# Substitutions in a minibinder against NGG1p interacting factor NIF3

## The starting design

The starting design was a 94-residue minibinder whose strands and connecting loops lay against a patch of helices and loops on the target, NGG1p interacting factor NIF3. No binding was measured here; all structures and effects were predicted.

Target sequence: MYKLCFYVPESHVEAVKDAVFAAGGGRMGAYDSCCWQALGQGQYRPLEGSQPYLGQAGKLEQVAEWKVEMVVADERIHDAVKALKKAHPYETPAFEVWRLSDMQF

Starting design: GVEIIKLGNYTIWLTPKFVMLVIKKKEITEEDVKKGIELLKKYKKYKQINFVLHAKKTSSLKEMAELSVKLLKENFPDKKLKLYRRGELYWSSQ

Predicted starting complex, target first:
């Protein structure tokens, strides 16, 4: 079991979630479309020689974006990440994947 | 799930809940907005339309957003309408 986390602008959050769900993300037993999300402020400063989507080199940018988290089964994680990359408005989307403990509680 | 149709500077998203049209250009013109509206007319079954303006040059973007609101209301009066500018909600018909 993996946790998938990604960051997406509000314009695309529901569409990207739906694409990732269709690829097997957010499935928990008899439930689908399972996720958690929070609206926050992303920030970055493009360096000299960069080709920023927004902003300019040397200037700190702050953008409102949604952080979305969901679980993904081992056999679906590659499909889920592929769907995320295809659906995300950015060519290089920010995302993280980490393996969850298999301990029984 | 989600179908994505790419048509040059336009991307059309067919989701379970809405149709979304994204215009991605260095500078968005009045002609671009009007063509975007025409493309959306093929998707009458959707009760919600999301319209997204994504331009690098912002000098006329507010004017294009205001034109987009006017044309969306005129062409899709019975639908829920959302206009996004650079990823953020600019206007909603709600």
């Amino acid at each position: 079991m993996y946790k998938l986390c990604f960051y997406v602008p509000e314009s695309h959050v529901e569409a990207v979630k739906d694409a990732v769900f269709a690829a097997g993300g957010g499935r928990m037993g008899a439930y689908d479309s399972c996720c958690w999300q929070a609206l926050g402020q992303g920030q970055y400063r493009p360096l000299e020689g960069s080709q920023p989507y927004l902003g300019q080199a040397g200037k700190l940018e702050q953008v409102a974006e949604w952080k979305v988290e969901m679980v993904v089964a081992d056999e679906r994680i590659h499909d889920a990440v592929k769907a995320l990359k295809k659906a995300h408005p950015y060519e290089t989307p920010a995302f993280e994947v980490w393996r969850l403990s298999d301990m029984q509680f | 799930g989600v179908e994505i149709i790419k048509l040059g500077n336009y991307t059309i998203w067919l989701t379970p809940k809405f149709v979304m049209l994204v215009i991605k250009k260095k500078e968005i013109t009045e002609e671009d907005v009007k063509k975007g509206i025409e493309l959306l007319k093929k998707y009458k079954k959707y009760k919600q339309i999301n319209f997204v303006l994504h331009a690098k040059k912002t000098s006329s973007l507010k004017e294009m957003a205001e034109l987009s609101v006017k044309l969306l209301k005129e062409n899709f009066p019975d639908k829920k309408l959302k206009l996004y500018r650079r990823g953020e909600l600019y206007w909603s018909s709600q």

Binder W13, on strand 2, rested against target H12, A15 and A87. Nearby, binder M20 met target H12, binder F18 met target E14, and binder V2 lay on target D18 and A19. Binder V52 and Y84 both covered target S11, with Y84 also reaching target E10, and the backbone of binder G87 was hydrogen-bonded to the backbone of those two residues. Along a target loop, binder K24 and H54 contacted target Y53, and binder R86 contacted target L54.

Each design was made from, and compared with, the best sequence up to that point, called the parent sequence. All substitutions were in the binder.

## H54E+R85K

The H54E+R85K variant was predicted to bind more tightly than the starting design. On strand 4, binder H54 had both leaned on target Y53 and hydrogen-bonded to it; glutamate kept the packing without the bond. Binder position 85, on strand 5, made no lasting contact as either arginine or lysine. The contacts did not explain the gain, and neither substitution could be credited alone. Both were carried forward.

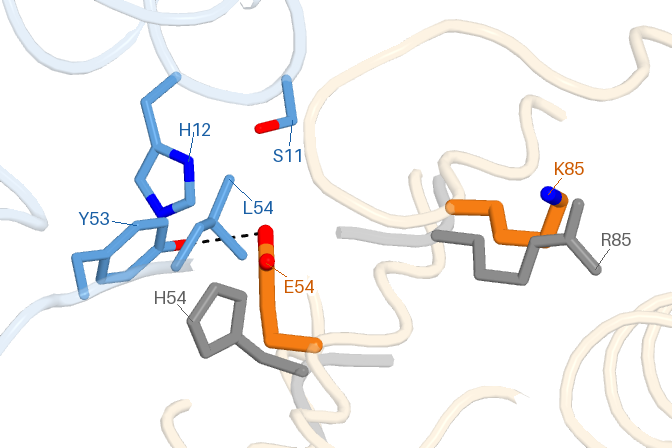
H54E+R85K near target S11, H12, Y53 and L54, with old side chains in gray, new ones in orange and target residues in blue. In every panel, a dashed line is a polar contact in that particular model; the description keeps to bonds found in a majority of the models.

## M20A+E54R

Modelled with the target, M20A+E54R seemed a much weaker binder. In the parent sequence, M20 on strand 3 lay against target H12, and E54 against target Y53. The variant could not be placed reliably, so its contacts were unknown. Alanine removed most of a nonpolar side chain, while arginine reversed a charge and added length, and either could have disturbed the fit. Neither was kept.

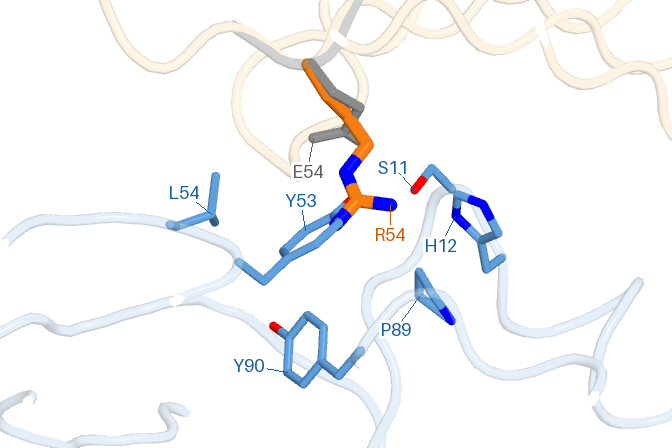
E54R, with the variant laid onto the parent's pose, near target S11, H12, Y53, L54, P89 and Y90.

## E54M+L89Q

On this prediction, E54M+L89Q would weaken binding. Methionine removed the charge beside target Y53, and glutamine replaced a strand 6 leucine that had only grazed target E10. No dependable binding arrangement emerged. Binder position 54 was the more engaged of the two, but an effect of L89Q on the binder's own sheet could not be excluded. The parent sequence stood.

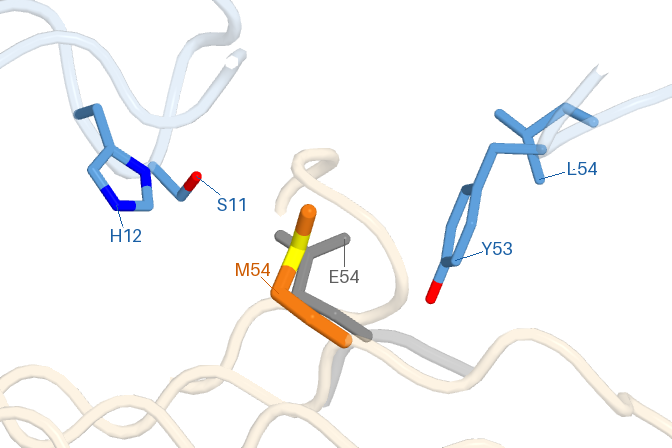
E54M beside target S11, H12, Y53 and L54.

## V52L+G87F

V52L+G87F was computed to be a probable, and large, impairment. Binder V52 on strand 4 had contacted target S11, while binder G87, in a loop, had paired its backbone with target E10 and S11. The variant's position on the target was uncertain. Glycine allows close approach and unusual backbone angles, so phenylalanine may have obstructed that pairing, although the larger leucine might also have crowded the site. Both were discarded.

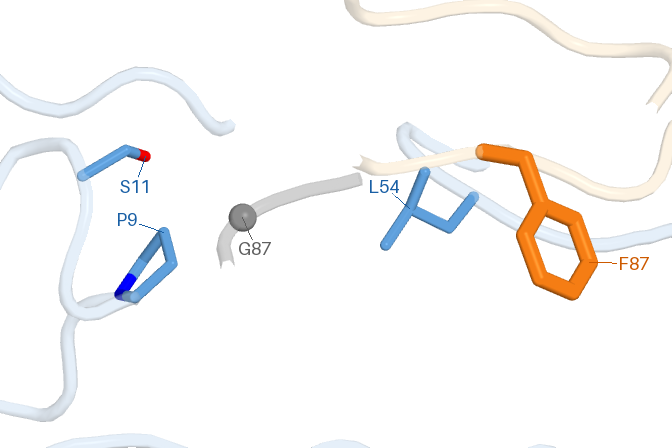
G87F, with the variant superimposed on the parent's pose, near target P9, S11 and L54.

## V2I+Y84E

In this model, V2I+Y84E appeared to leave the binder far worse at binding, with no well-defined placement. Isoleucine added a single carbon to the loop residue facing target D18 and A19. Y84E was chemically more drastic, replacing a strand 5 ring that covered target E10 and S11 with a carboxylate. Lost packing and repulsion from target E10 were plausible causes, though the substitutions were not separated. The parent sequence was retained.

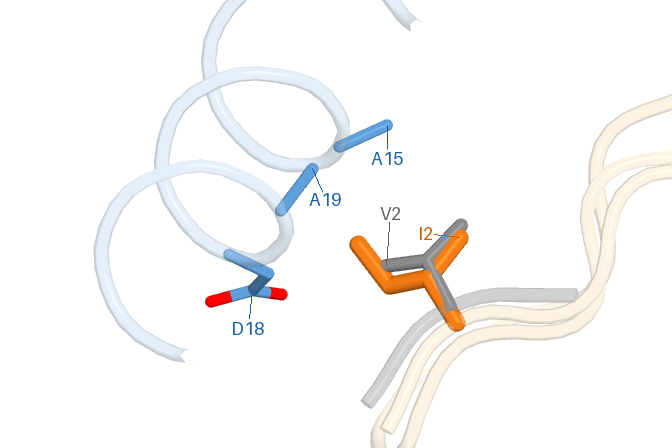
V2I, with the variant overlaid on the parent's pose, near target A15, D18 and A19.

## W13Y+K17R

Against the parent sequence, W13Y+K17R was predicted to bind much more tightly. Tyrosine preserved the tryptophan's contacts with target H12, A15 and A87 and added a hydrogen bond to the A87 backbone, an interaction suited to a ring tipped with a hydroxyl. In the following loop, binder K17 had made no stable contact, whereas arginine lay along target E14 and formed salt bridges with target E14 and D18. Binder I4 also gained contact with target K86 and A87, perhaps because the smaller ring let the surfaces settle closer. This design alone could not apportion the gain. Both substitutions joined H54E+R85K in the parent sequence.

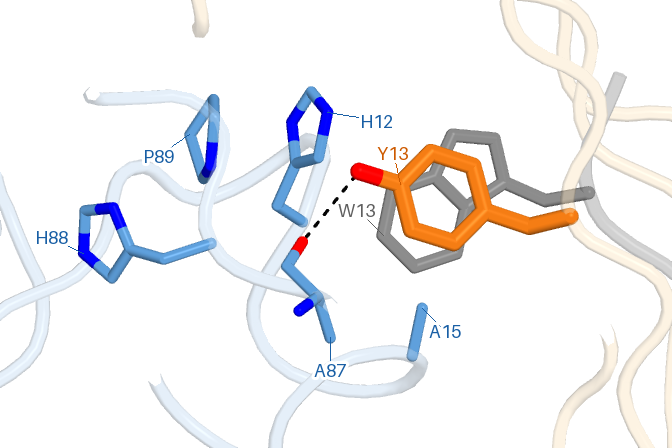
W13Y among target H12, A15, A87, H88 and P89.

## E54G+Y84I

The modelled E54G+Y84I variant was seemingly a far weaker binder. Glycine lost the contact with target Y53, and isoleucine reached target S11 but no longer E10. Binder G87, although unchanged, lost its backbone hydrogen bonds to target E10 and S11. The Y84 ring may have helped position that loop, but glycine could also have loosened strand 4. Neither substitution was adopted.

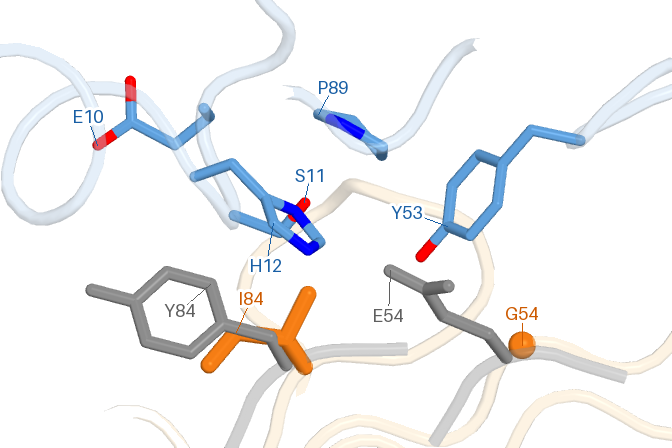
E54G+Y84I with target E10, S11, H12, Y53 and P89.

## Y13W+R86N

By this prediction, Y13W+R86N would make binding much weaker. Tryptophan still met target H12, A15 and A87, but the hydrogen bond to A87 disappeared, as did the contacts of binder I4 with target K86 and A87. A new bond from binder R17 to the backbone of target E14 did not compensate. Binder loop position 86 only brushed target L54 before and after, making Y13W the likelier cause. The parent sequence was unchanged.

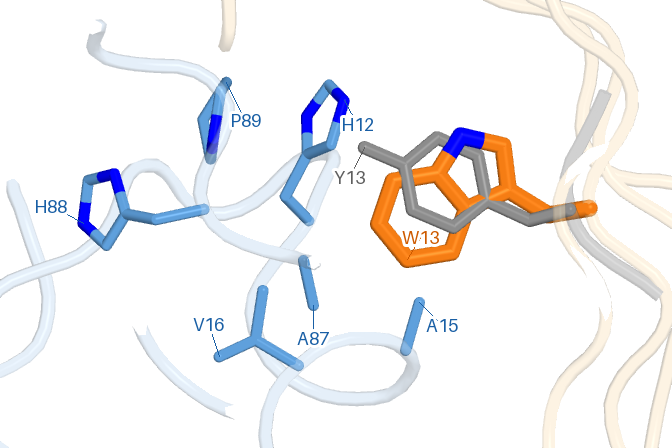
Y13W beside target H12, A15, V16, A87, H88 and P89.

## Y13I+R17M

For Y13I+R17M, the calculation pointed to a severe impairment. Isoleucine only skimmed target H12 and A15 and had no hydroxyl to offer target A87. The uncharged methionine gave up the salt bridges to target E14 and D18 and found no persistent contact. Two neighbouring sets of interactions were thus lost together, and the design was set aside.

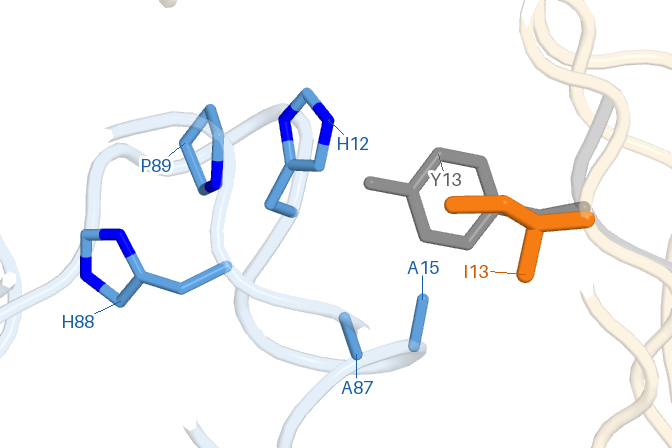
Y13I facing target H12, A15, A87, H88 and P89.

## R17K+R86G

In the model, R17K+R86G appeared to leave binding no better or worse. Lysine lost the arginine's interactions with target E14 and D18, while binder position 86 stayed in marginal contact with target L54. Unless the substitutions offset each other, the salt bridges contributed little, as is common for charge pairs exposed to water. This suggested that the earlier W13Y+K17R gain owed more to the tyrosine. The parent sequence was kept.

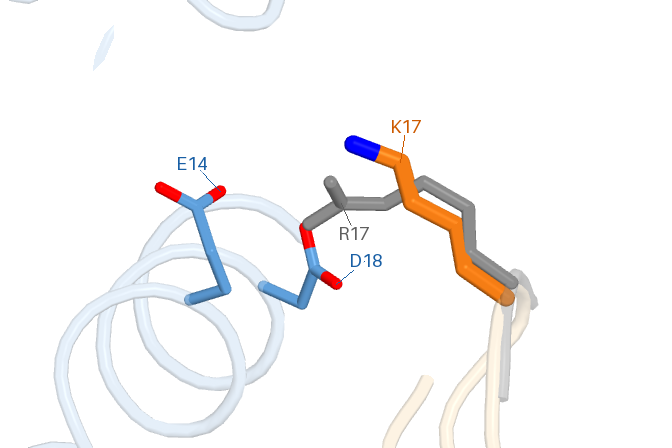
R17K opposite target E14 and D18.

## V2W+R86V

Compared with the parent sequence, V2W+R86V was expected to bind more weakly. Tryptophan left target D18, kept A19 and extended to target A22, A83 and K86. Valine sat more firmly on target L54 than arginine had. These broader contacts did not account for the loss, and neither substitution was retained.

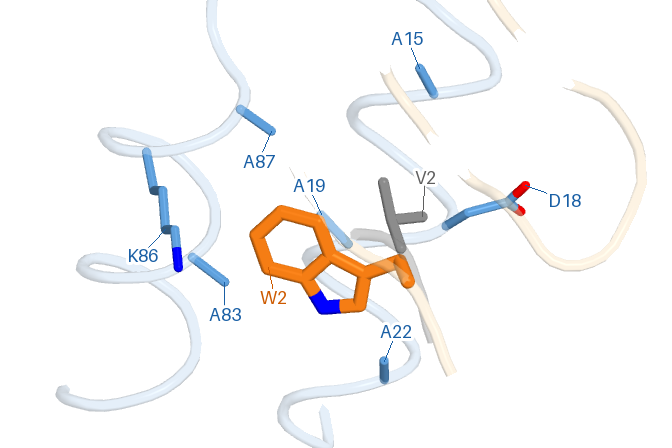
V2W among target A15, D18, A19, A22, A83, K86 and A87.

## Y13L+R86I

In the modelled complex, Y13L+R86I seemed a weaker binder. Leucine made only glancing contact with target A15 and A87, losing both target H12 and the backbone hydrogen bond. Isoleucine settled against target L54, but this apparently could not make up for the missing tyrosine. The parent sequence remained in place.

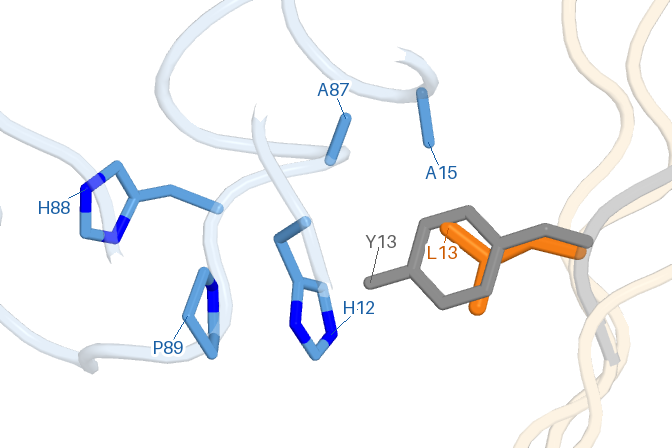
Y13L near target H12, A15, A87, H88 and P89.

## G1K+E88K

On this prediction, G1K+E88K would make little difference to binding. The binder's first residue grazed target A22 in either form. On strand 6, binder K88 kept a faint contact with target A64 and added one with target E10, without forming a salt bridge. Both positions seemed too peripheral for the added positive charge to matter, and neither change was carried forward.

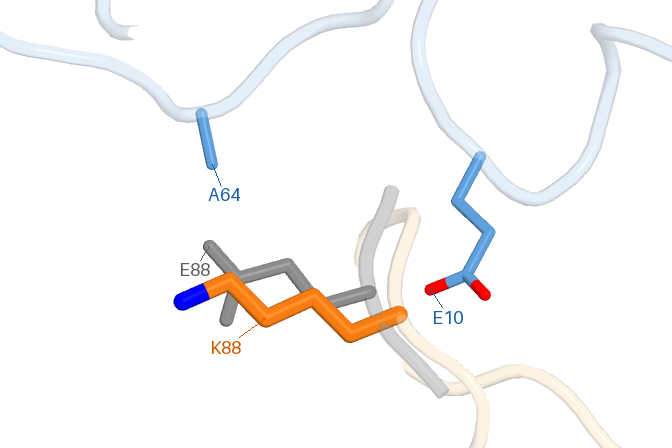
E88K with target E10 and A64.

## E54D+R86G

E54D+R86G was computed to be probably neutral. The shorter aspartate kept the negative charge and exchanged packing on target Y53 for a hydrogen bond to it. Glycine traded a slight contact with target L54 for one with target S11. Either acid therefore appeared acceptable at binder position 54, and the R86 side chain again seemed dispensable. The parent sequence stood.

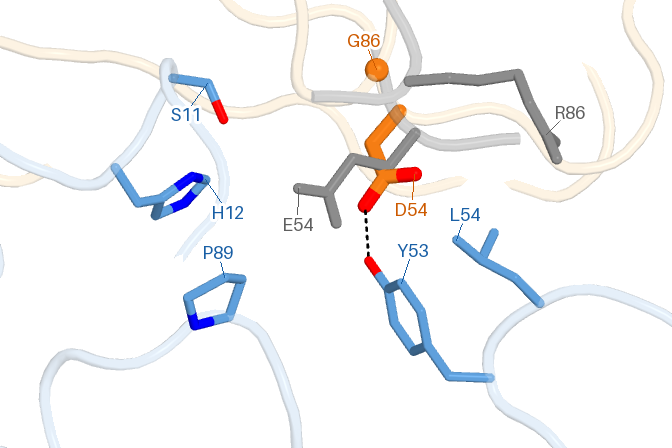
E54D+R86G near target S11, H12, Y53, L54 and P89.

## Y13W+E54D

As modelled, Y13W+E54D appeared to leave the binder much worse at binding. Aspartate rested on target Y53, as glutamate had. Tryptophan again retained the ring contacts but lacked the hydrogen bond to target A87, and binder I4 lost target K86. Because E54D had been tolerated alongside R86G, the loss most likely arose from Y13W. The design was not kept.

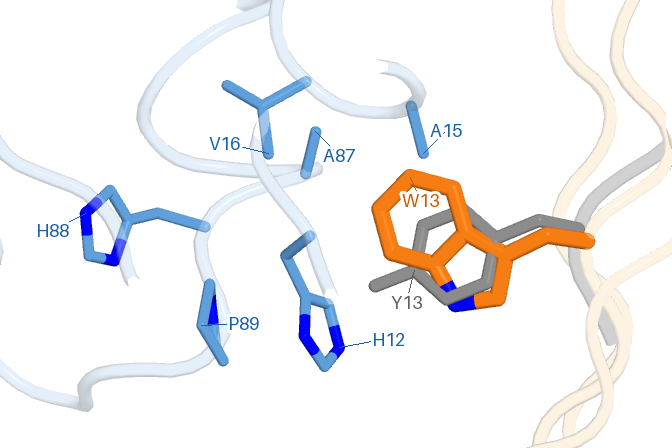
Y13W with target H12, A15, V16, A87, H88 and P89.

## F18L+K56H

Relative to the parent sequence, F18L+K56H was predicted to bind less tightly. Binder F18 had covered target E14 and A15, and binder K56 had lightly touched target P52; neither new loop residue held a contact. Binder K24 also lost its packing on target Y53. Leucine may have lacked the reach and flat face of phenylalanine, although K56H could have contributed. Both substitutions were dropped.

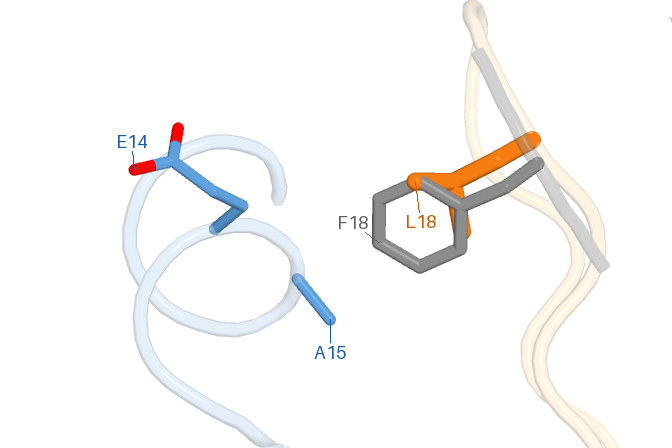
F18L beside target E14 and A15.

## The final design

The best design overall carried W13Y+K17R+H54E+R85K. It was predicted to bind far better than the starting design, and its interface was modelled with confidence.

Final sequence: GVEIIKLGNYTIYLTPRFVMLVIKKKEITEEDVKKGIELLKKYKKYKQINFVLEAKKTSSLKEMAELSVKLLKENFPDKKLKLYKRGELYWSSQ

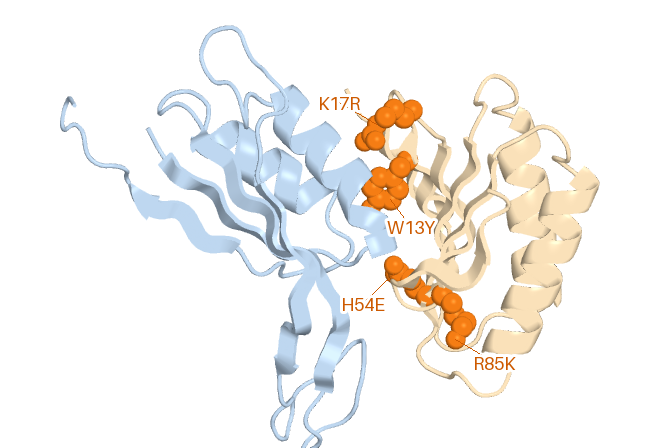
The final complex, with the target in pale blue, the binder in pale orange and side chains that differ from the start as orange spheres.

## What the predictions favored

The clearest preference was for tyrosine at binder position 13, which lay on target H12, A15 and A87 and hydrogen-bonded to the A87 backbone. Designs with tryptophan, isoleucine or leucine there all fared worse. Beside target Y53, the predictions favored an acidic residue at binder position 54; arginine, methionine and glycine each appeared in poorer designs, though always with a second substitution.

With the same caveat, they favored keeping binder Y84 and G87, a ring and a closely fitting backbone, against target E10 and S11. They also favored an aromatic F18, a long nonpolar M20 and compact valines at binder positions 2 and 52. Binder R17 complemented target E14 and D18 but seemed optional, and binder positions 1, 86 and 88 tolerated at least some change. On these predictions, the changes to avoid were replacing binder Y13, removing the rings at positions 18 and 84, shortening M20, and adding bulk at positions 2, 52 or 87.